# An antibody Fv against an ABM domain-containing protein from Bacteroidales

Target sequence: MIVITRNMKVAKDFTNRVIEDLSHPSAVSKAEGFIRRDVLINRDAEDFDIIKMIIYWENKESLTKWHGSKEHQQGHIERHKQQKESGKEPINRKALNLTIEEYEVVYSLLAE

Starting Fv sequence: VH: EVQLVQSGAEVKKPGESLKISCKGSGYTFAYFYIGWVRQMPGKGLEWMGLILAYDSTTEYSPSFQGQVTISADKSITTAYLQWSSLKASDTAMYYCARLNVILENAFDSWGQGTLVTVSS VL: DIVMTQTPLSSPVTLGQPASISCRSSQSLQVYIWLSYLSWLQQRPGQPPRLLIYEAANRASGVPDRFSGSGAGTDFTLKISRVEAEDVGVYYCMQNFIIPLTFGGGTKVEIK

The predicted pose of the binder on its target:
């Protein structure tokens, strides 16, 4: 099991726009080997929020196959249409302080 | 370190077959797409296609569909570009490059190129 | 297919002066309000292409901070704050939004 994280440090006046943009249905939910995608927020700091998107995949092969798939490309077209219809301007990427990390899951404890 | 090492320059005649190679090292070869890119003399870059070495899933540019064959042998960490019948217009530099999904499908590592010359 | 248009075709620059290269796509490369599927490549004379910038604004590993990318949607810019002799070559933008992947026509940066 592989986990990809996208970690953002966002000025509070951008937080709601970022959450809204990340909180949508996606064709990835039907991809083989996709497990789950969570969007997390930490609001503790006075002048910024921390947003983390966590994506769980069964293995690296499934992740790679999705990114090269026609379904992934069709998702680009749909997201572009949704963004254009919203009328919202893109956010400066530097304002997001985005980092990306990859993890292997070595242990999971599940509720019974 | 990630490396892509391509086969040496080729001088061929029209109608001949050719298979050039791209050997990857320093990473798990099977887990990444390899792309092929053509650069005609004095011209820009053209994407030809992609292959995932894990299962040989391939995608071709419409301009190159049926013109070349892209293949891979993950046991020797090598991707291939092949012509069954070369034309003089196939004279170009050919690059392989690794697609990195973490960088949103950027080509983050490039081979040194293979010059193919097809004399008329 | 997405057409990528670069300007200028040639950019002669005095050593130590800035250079600015424009890339325009025939349709938006935007997926999220922060993610554009646009890369910049450098090709020095006699060398293979090299990744400079991914996701419109992120420098690849080992790329000097005098290179910066900006833009979103359909309009993108690569800037070199102080051109050095080693920066001579051809610069390409590339979209990886949808197959077929396409490149700009290139911009030649040359000294004097």
């Amino acid at each position: 099991m592989i986990v990809i994280t996208r970690n953002m440090k966002v000025a509070k006046d951008f937080t709601n726009r970022v959450i809204e943009d990340l909180s949508h249905p996606s064709a990835v939910s039907k991809a083989e080997g996709f497990i789950r995608r969570d969007v997390l927020i930490n609001r503790d700091a006075e002048d910024f929020d921390i947003i983390k998107m966590i994506i769980y995949w069964e293995n690296k092969e499934s992740l790679t196959k999705w990114h090269g798939s026609k379904e992934h490309q069709q998702g680009h077209i749909e997201r572009h249409k949704q963004q254009k219809e919203s009328g919202k301007e893109p956010i400066n990427r530097k304002a997001l302080n985005l980092t990306i990390e990859e993890y292997e899951v070595v242990y999971s404890l599940l509720a019974e | 370190e990630v490396q892509l090492v391509q086969s040496g320059a080729e001088v061929k005649k029209p109608g001949e077959s050719l298979k050039i190679s791209c050997k990857g090292s320093g990473y798990t070869f099977a887990y990444f797409y390899i792309g092929w890119v053509r650069q005609m003399p004095g011209k820009g870059l053209e994407w030809m296609g992609l292959i995932l070495a894990y299962d040989s899933t391939t995608e071709y540019s419409p301009s190159f569909q049926g013109q070349v064959t892209i293949s891979a042998d993950k046991s020797i960490t090598t991707a291939y570009l092949q012509w069954s019948s070369l034309k003089a217009s196939d004279t170009a530099m050919y690059y392989c490059a690794r697609l990195n999904v973490i960088l949103e499908n950027a080509f983050d590592s490039w081979g040194q190129g293979t010059l193919v010359t097809v004399s008329s | 297919d997405i057409v990528m248009t670069q300007t200028p075709l040639s950019s002669p620059v005095t050593l130590g002066q800035p250079a600015s290269i424009s890339c325009r796509s025939s349709q938006s490369l935007q997926v999220y309000i922060w993610l554009s599927y646009l890369s910049w490549l450098q090709q020095r004379p006699g060398q293979p292409p090299r990744l400079l910038i991914y996701e419109a604004a992120n420098r690849a590993s080992g790329v000097p901070d005098r290179f910066s990318g900006s833009g979103a949607g359909t309009d993108f810019t690569l800037k070199i704050s102080r051109v050095e002799a080693e920066d001579v070559g051809v610069y390409y933008c590339m979209q990886n939004f949808i197959i077929p992947l396409t490149f700009g026509g290139g911009t030649k940066v040359e000294i004097k």

The site on this ABM domain-containing protein is largely helical. The heavy chain lies along target residues K60 to G68 and reaches strand residues I4, R6 and I100. The light chain covers Q73 to H80, a helical patch around D21 and L22, and the stretch from P90 to L98.

Binder residues carry the prefix H: (heavy) or L: (light), while target residues have none. Numbering is sequential along each chain, not by an antibody scheme. All structures and binding changes described here are computational predictions, not experimental observations. Each step modifies the parent sequence, meaning the best design so far.

## 1. H:I102->H and L:W34->M

If H:I102->H and L:W34->M are made, the binder is predicted to bind the target far worse. In the parent sequence, H:I102 rests against I4 and I100, and L:W34 against R6, L22, L96 and L98. The variant cannot be placed reliably, so its contacts are unknown. A polar imidazole and a smaller, flexible methionine plausibly suit these mostly nonpolar patches less well, though their effects cannot be separated. Neither is kept.

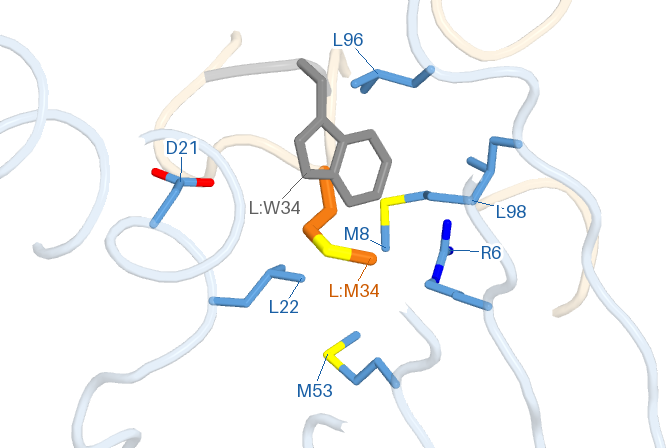
L:W34->M, laid onto the parent's pose near R6, L22, L96 and L98, with the old side chain gray, the new one orange and target residues blue. Throughout, dashed lines are the polar contacts of just the one model drawn; the description keeps to bonds found in a majority of the models.

## 2. L:I33->Y and L:F97->Y

The prediction for L:I33->Y with L:F97->Y is affinity-reducing. L:I33 touches R17, D21 and I91, and its backbone hydrogen-bonds to the last two. L:F97 lies against H76 and I77. No dependable model of the new complex emerges, so crowding around L:Y33 and an awkwardly buried hydroxyl on L:Y97 are only possibilities. The parent sequence stands.

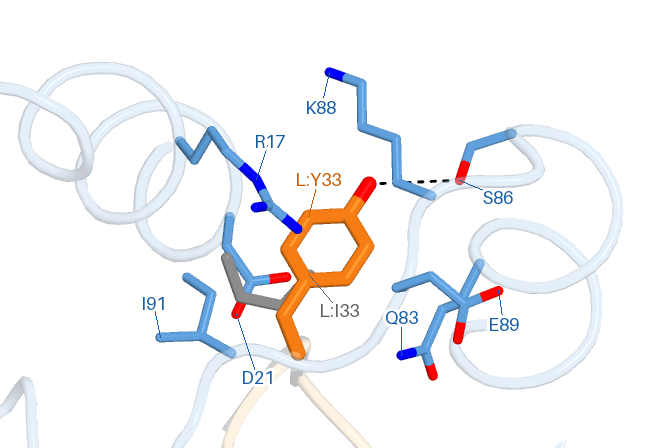
L:I33->Y among target residues R17, D21, Q83 and I91.

## 3. H:V101->L and H:I102->F

In comparison to the parent sequence, the binder carrying H:V101->L and H:I102->F shows a loss of predicted affinity. H:V101 fits against L63, T64 and H67, while its neighbor meets I4 and I100. Both replacements stay hydrophobic but add bulk, which suggests limited room for this part of CDR-H3. The variant's placement is too uncertain to confirm that, and the pair is dropped.

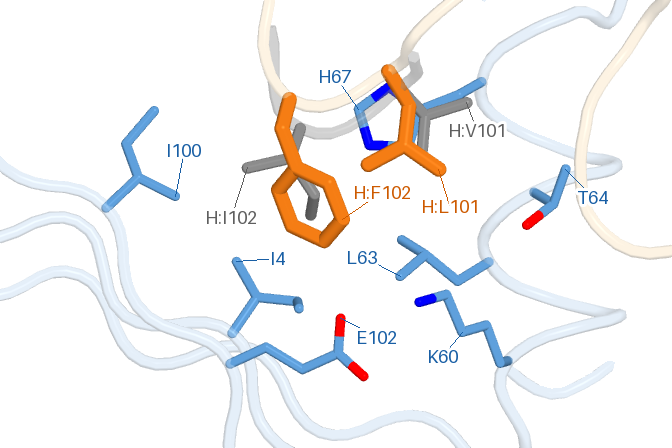
H:V101->L and H:I102->F beside target residues I4, L63, T64, H67 and I100.

## 4. H:Y31->K and H:Y33->L

The binder with H:Y31->K and H:Y33->L is expected to bind about as avidly as the parent sequence. H:K31 still lies against K60 and E61 and keeps the backbone hydrogen bond to T64, although the tyrosine's bond to E61 is gone. H:L33 reaches T64 but no longer G68. Elsewhere, some packing shifts and L:E55 loses its salt bridge to R6. Neither ring appears essential, but the changes bring no advantage and are not retained.

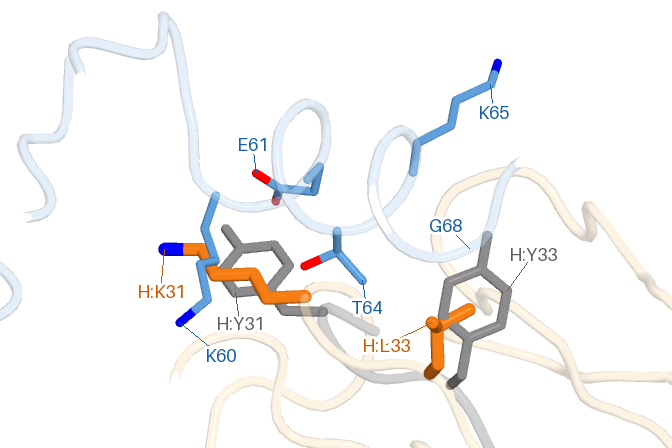
H:Y31->K and H:Y33->L along target residues K60, E61, T64 and G68.

## 5. H:E59->P and L:F97->R

If H:E59->P and L:F97->R are made, the binder is predicted to bind worse. H:E59 only grazes K70, whereas L:F97 sits against H76 and I77. The model gives no trustworthy arrangement for the variant. Proline may distort CDR-H2, or a charged arginine may be a poor partner for nonpolar I77. Both changes are set aside.

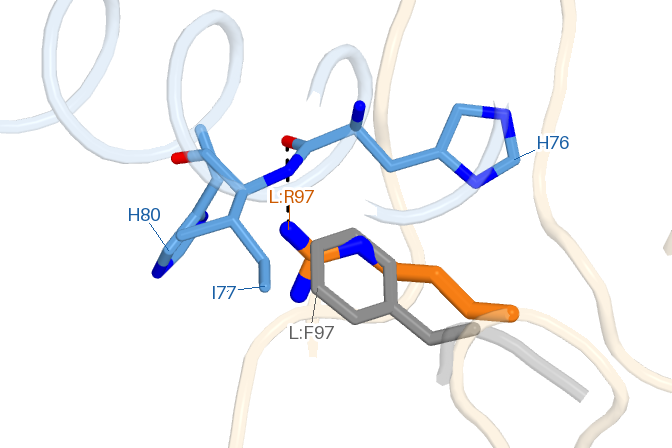
L:F97->R near target residues H76, I77 and H80.

## 6. H:L52->F

The computed effect of H:L52->F is affinity-enhancing. This CDR-H2 leucine contacts T64 and K65, and phenylalanine keeps both while extending to E61. Even charged residues offer nonpolar surface along their methylene groups, and the broad ring probably covers more of it across one helical turn. H:F52 enters the parent sequence.

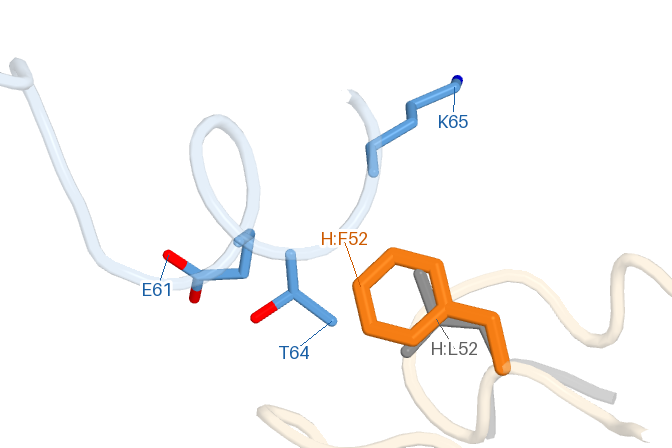
H:L52->F beside target residues E61, T64 and K65.

## 7. L:I99->Y

Compared with the parent sequence, the binder carrying L:I99->Y shows a gain in predicted affinity. Both versions of this CDR-L3 residue lean on Q73 and hydrogen-bond to it through their backbone. Tyrosine adds a hydrogen bond to the backbone of G68, which an isoleucine side chain cannot make.

Other links appear too: H:Y33 bonds to the K65 backbone, H:E59 forms a salt bridge with K70, and the L:Q30 backbone bonds to H80. The benefit may therefore combine a local bond with better seating overall. L:Y99 is carried forward.

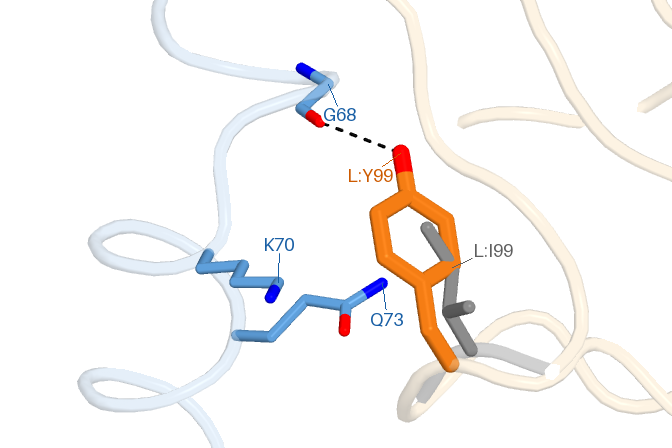
L:I99->Y with target residues G68, K70 and Q73.

## 8. L:I33->V

The binder with L:I33->V should, by prediction, bind about as avidly as the parent sequence. Valine gives up R17 and Q83, picks up V18, and preserves both the packing and the backbone hydrogen bonds with D21 and I91. This CDR-L1 position seems to depend more on backbone placement than on isoleucine's extra carbon. L:I33 stays.

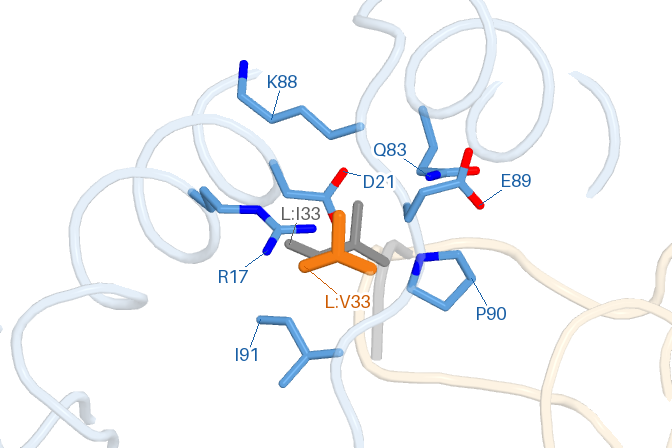
L:I33->V among target residues R17, D21, Q83 and I91.

## 9. L:F97->W

If L:F97->W is made, the binder is expected to bind about equally well. In the current parent sequence, the phenylalanine contacts only H76. Tryptophan keeps the backbone hydrogen bond there and spreads onto I77 and H80. Contacts shift elsewhere, including the loss of backbone hydrogen bonds from L:Q30 to H80 and L:E55 to R93, which may offset the wider coverage. The parent sequence is unchanged.

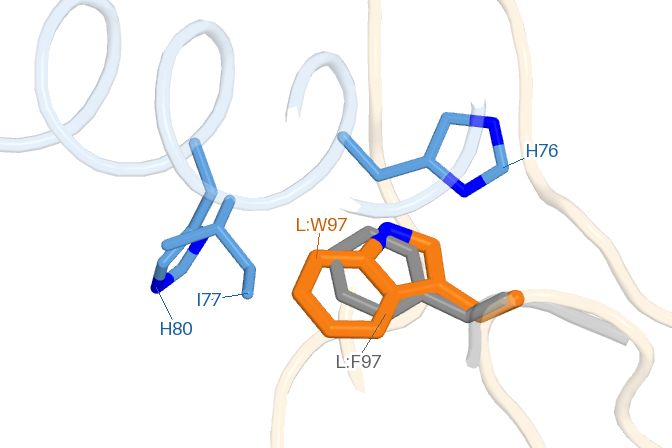
L:F97->W near target residues H76, I77 and H80.

## 10. L:V31->L

The change L:V31->L is modelled as affinity-reducing. Leucine retains valine's contacts with H76 and R79 and even gains a backbone hydrogen bond to Q83. Its CDR-L1 neighbors fare less well: L:Q30 loses its bond to H80, L:Y32 leaves R79, and L:I33 leaves Q83. The longer side chain may nudge the surrounding loop out of place, and valine is retained.

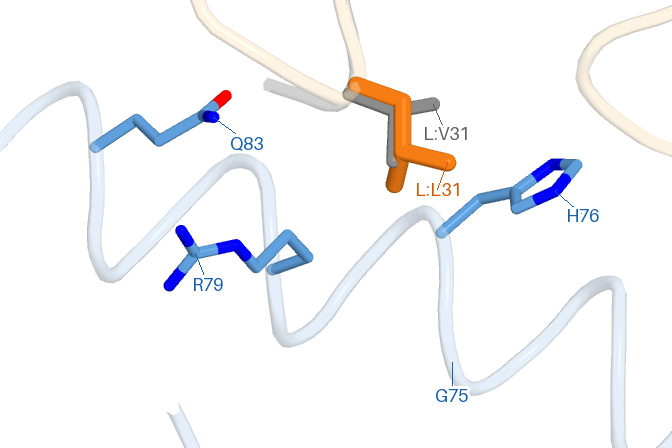
L:V31->L beside target residues H76, R79 and Q83.

## 11. L:Y32->W and L:Y99->K

Relative to the parent sequence, the binder carrying L:Y32->W and L:Y99->K shows a large loss of predicted affinity. L:W32 stays on D21 and L22 but trades R79 for H24. L:K99 keeps the hydrogen bonds to G68 and Q73, yet no longer packs against Q73. The three additional links that accompanied L:Y99 in step 7 also vanish. This hints that the tyrosine ring matters beyond its hydrogen bond, although L:W32 could equally contribute to the loss. Neither change is kept.

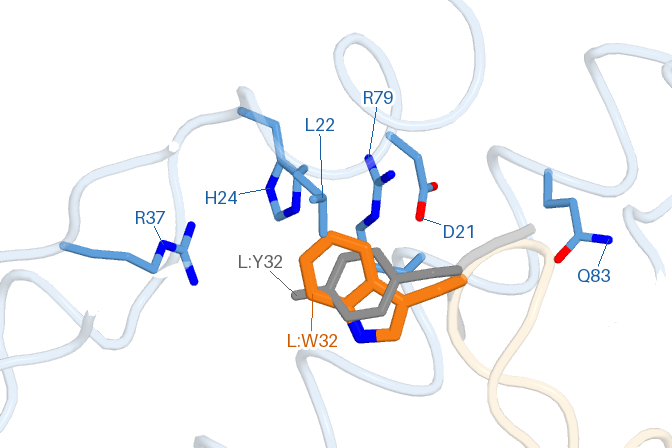
L:Y32->W among target residues D21, L22, H24 and R79.

## 12. H:D55->G

The binder with H:D55->G is expected to bind less avidly than the parent sequence. The aspartate forms a salt bridge with K65, whereas glycine makes no lasting contact with the target. A new bond from H:Y33 to the T64 backbone does not compensate. The missing charge pair is the likely cause, perhaps along with a more flexible CDR-H2. H:D55 remains.

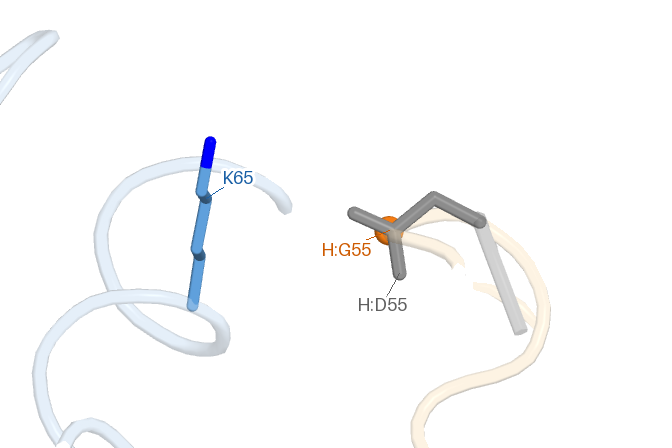
H:D55->G beside target residue K65.

## 13. L:I98->V

If L:I98->V is made, predicted binding stays about the same. Isoleucine and valine both touch Q73 and I77, so the smaller branched side chain apparently supplies the surface needed here. The parent sequence keeps L:I98.

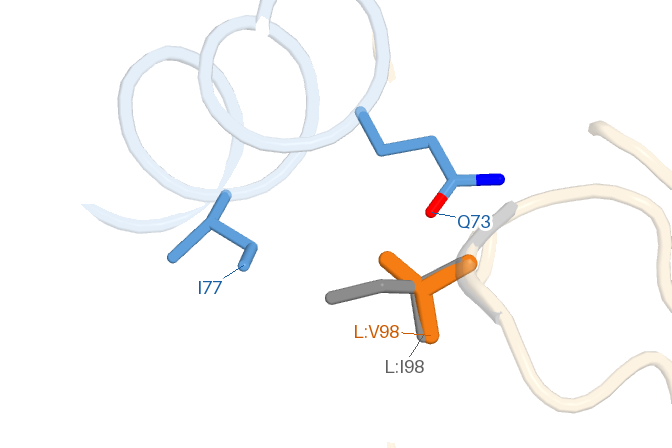
L:I98->V with target residues Q73 and I77.

## 14. L:W34->F

The prediction for L:W34->F is affinity-neutral. Phenylalanine loses tryptophan's contact with R6 but holds M8, L22, I91 and L96, along with the backbone hydrogen bond to R93. The L:I98 backbone also gains a bond to Q73. A single aromatic ring seems sufficient for this hydrophobic pocket, but offers no advantage, so L:W34 stays.

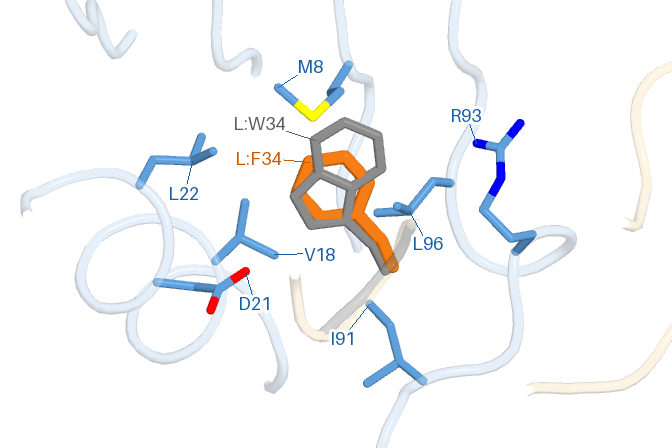
L:W34->F among target residues M8, L22, I91, R93 and L96.

## 15. H:Y54->R and H:I102->N

In comparison to the parent sequence, the binder carrying H:Y54->R and H:I102->N shows a loss of computed affinity. H:R54 keeps the contact with E61 and adds a salt bridge to it. H:N102, however, leaves I4 and I100 and merely brushes K60 and E102. Losing that hydrophobic contact plausibly outweighs an exposed charge pair. This reading agrees with steps 1 and 3, although none of the three alters H:I102 alone. The pair is discarded.

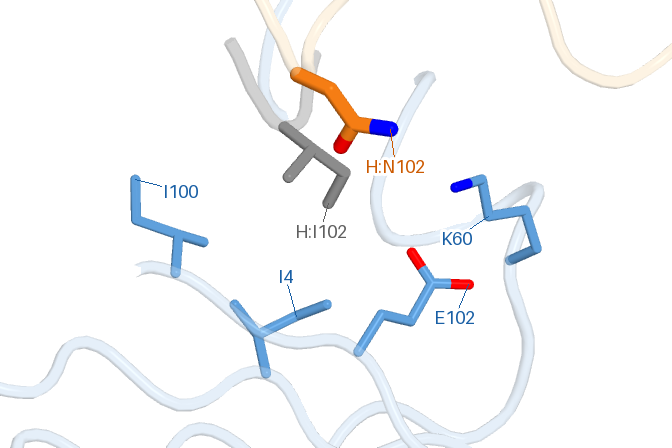
H:I102->N near target residues I4, K60, I100 and E102.

## 16. L:Y37->L and L:F97->W

The binder with L:Y37->L and L:F97->W should, according to the model, bind more avidly than the parent sequence. L:Y37 lies against H76 and hydrogen-bonds to it, whereas leucine scarcely reaches it. L:W97 covers H76 and I77 and keeps the backbone bond to H76. Nearby, the L:V31 backbone gains a bond to Q83, while L:Q30 loses its bond to H80 and L:I33 leaves Q83.

Since L:F97->W alone is neutral in step 9, the leucine makes the difference when tryptophan is present; its effect alone is untested. The contacts do not readily explain the gain, but a smaller neighbor may let the indole settle better around H76. Both changes are adopted.

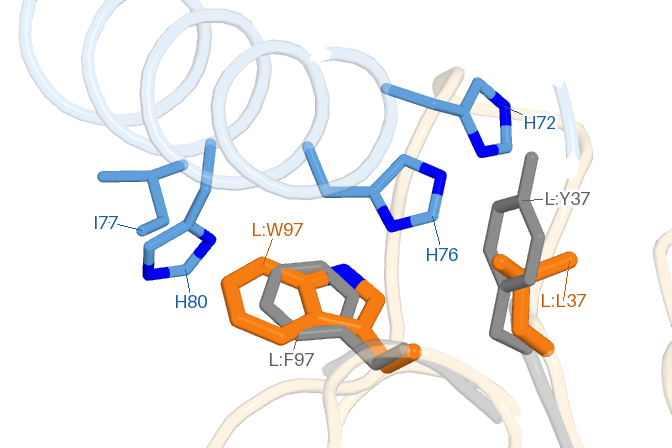
L:Y37->L and L:F97->W around target residues H72, H76, I77 and H80.

## The resulting design

The best design combines H:L52->F, L:Y37->L, L:F97->W and L:I99->Y. It is predicted to bind far better than the starting Fv, and its interface is modelled with confidence.

Final Fv sequence: VH: EVQLVQSGAEVKKPGESLKISCKGSGYTFAYFYIGWVRQMPGKGLEWMGLIFAYDSTTEYSPSFQGQVTISADKSITTAYLQWSSLKASDTAMYYCARLNVILENAFDSWGQGTLVTVSS VL: DIVMTQTPLSSPVTLGQPASISCRSSQSLQVYIWLSLLSWLQQRPGQPPRLLIYEAANRASGVPDRFSGSGAGTDFTLKISRVEAEDVGVYYCMQNWIYPLTFGGGTKVEIK

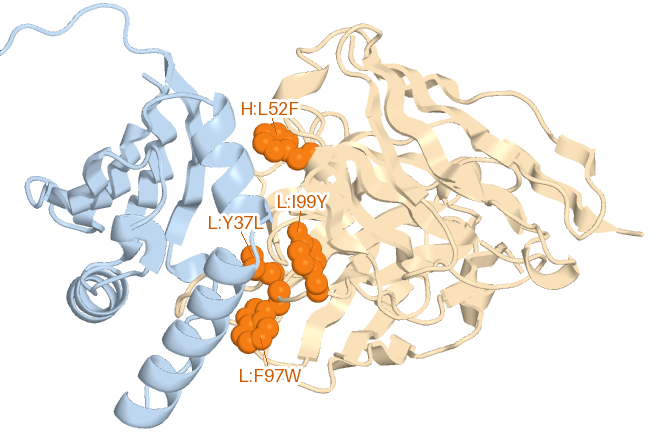
The whole final complex, with the target pale blue, the binder pale orange and side chains that differ from the start as orange spheres.

## What this target wants from a binder

Along E61 to K65, the predictions favor an aromatic ring at H:52 and an acidic partner for K65 at H:55. From G68 to I77, they favor tyrosine at L:99, which offers both packing and a hydrogen bond, and tryptophan at L:97 when paired with leucine at L:37.

The nonpolar patches appear to want a matched size. Compact, branched side chains suit H:101, H:102 and L:31, and either tryptophan or phenylalanine serves at L:34. Isoleucine and valine do about equally well at L:98 and at L:33, whose backbone holds D21 and I91. The tyrosines at H:31 and H:33 seem replaceable.

The predictions argue most directly against lengthening L:V31 to leucine or reducing H:D55 to glycine. On the weaker evidence of paired changes, they also discourage extra bulk at H:101, bulky or polar residues at H:102, larger side chains at L:32 and L:33, methionine at L:34, proline at H:59, and positive charge at L:97 or L:99.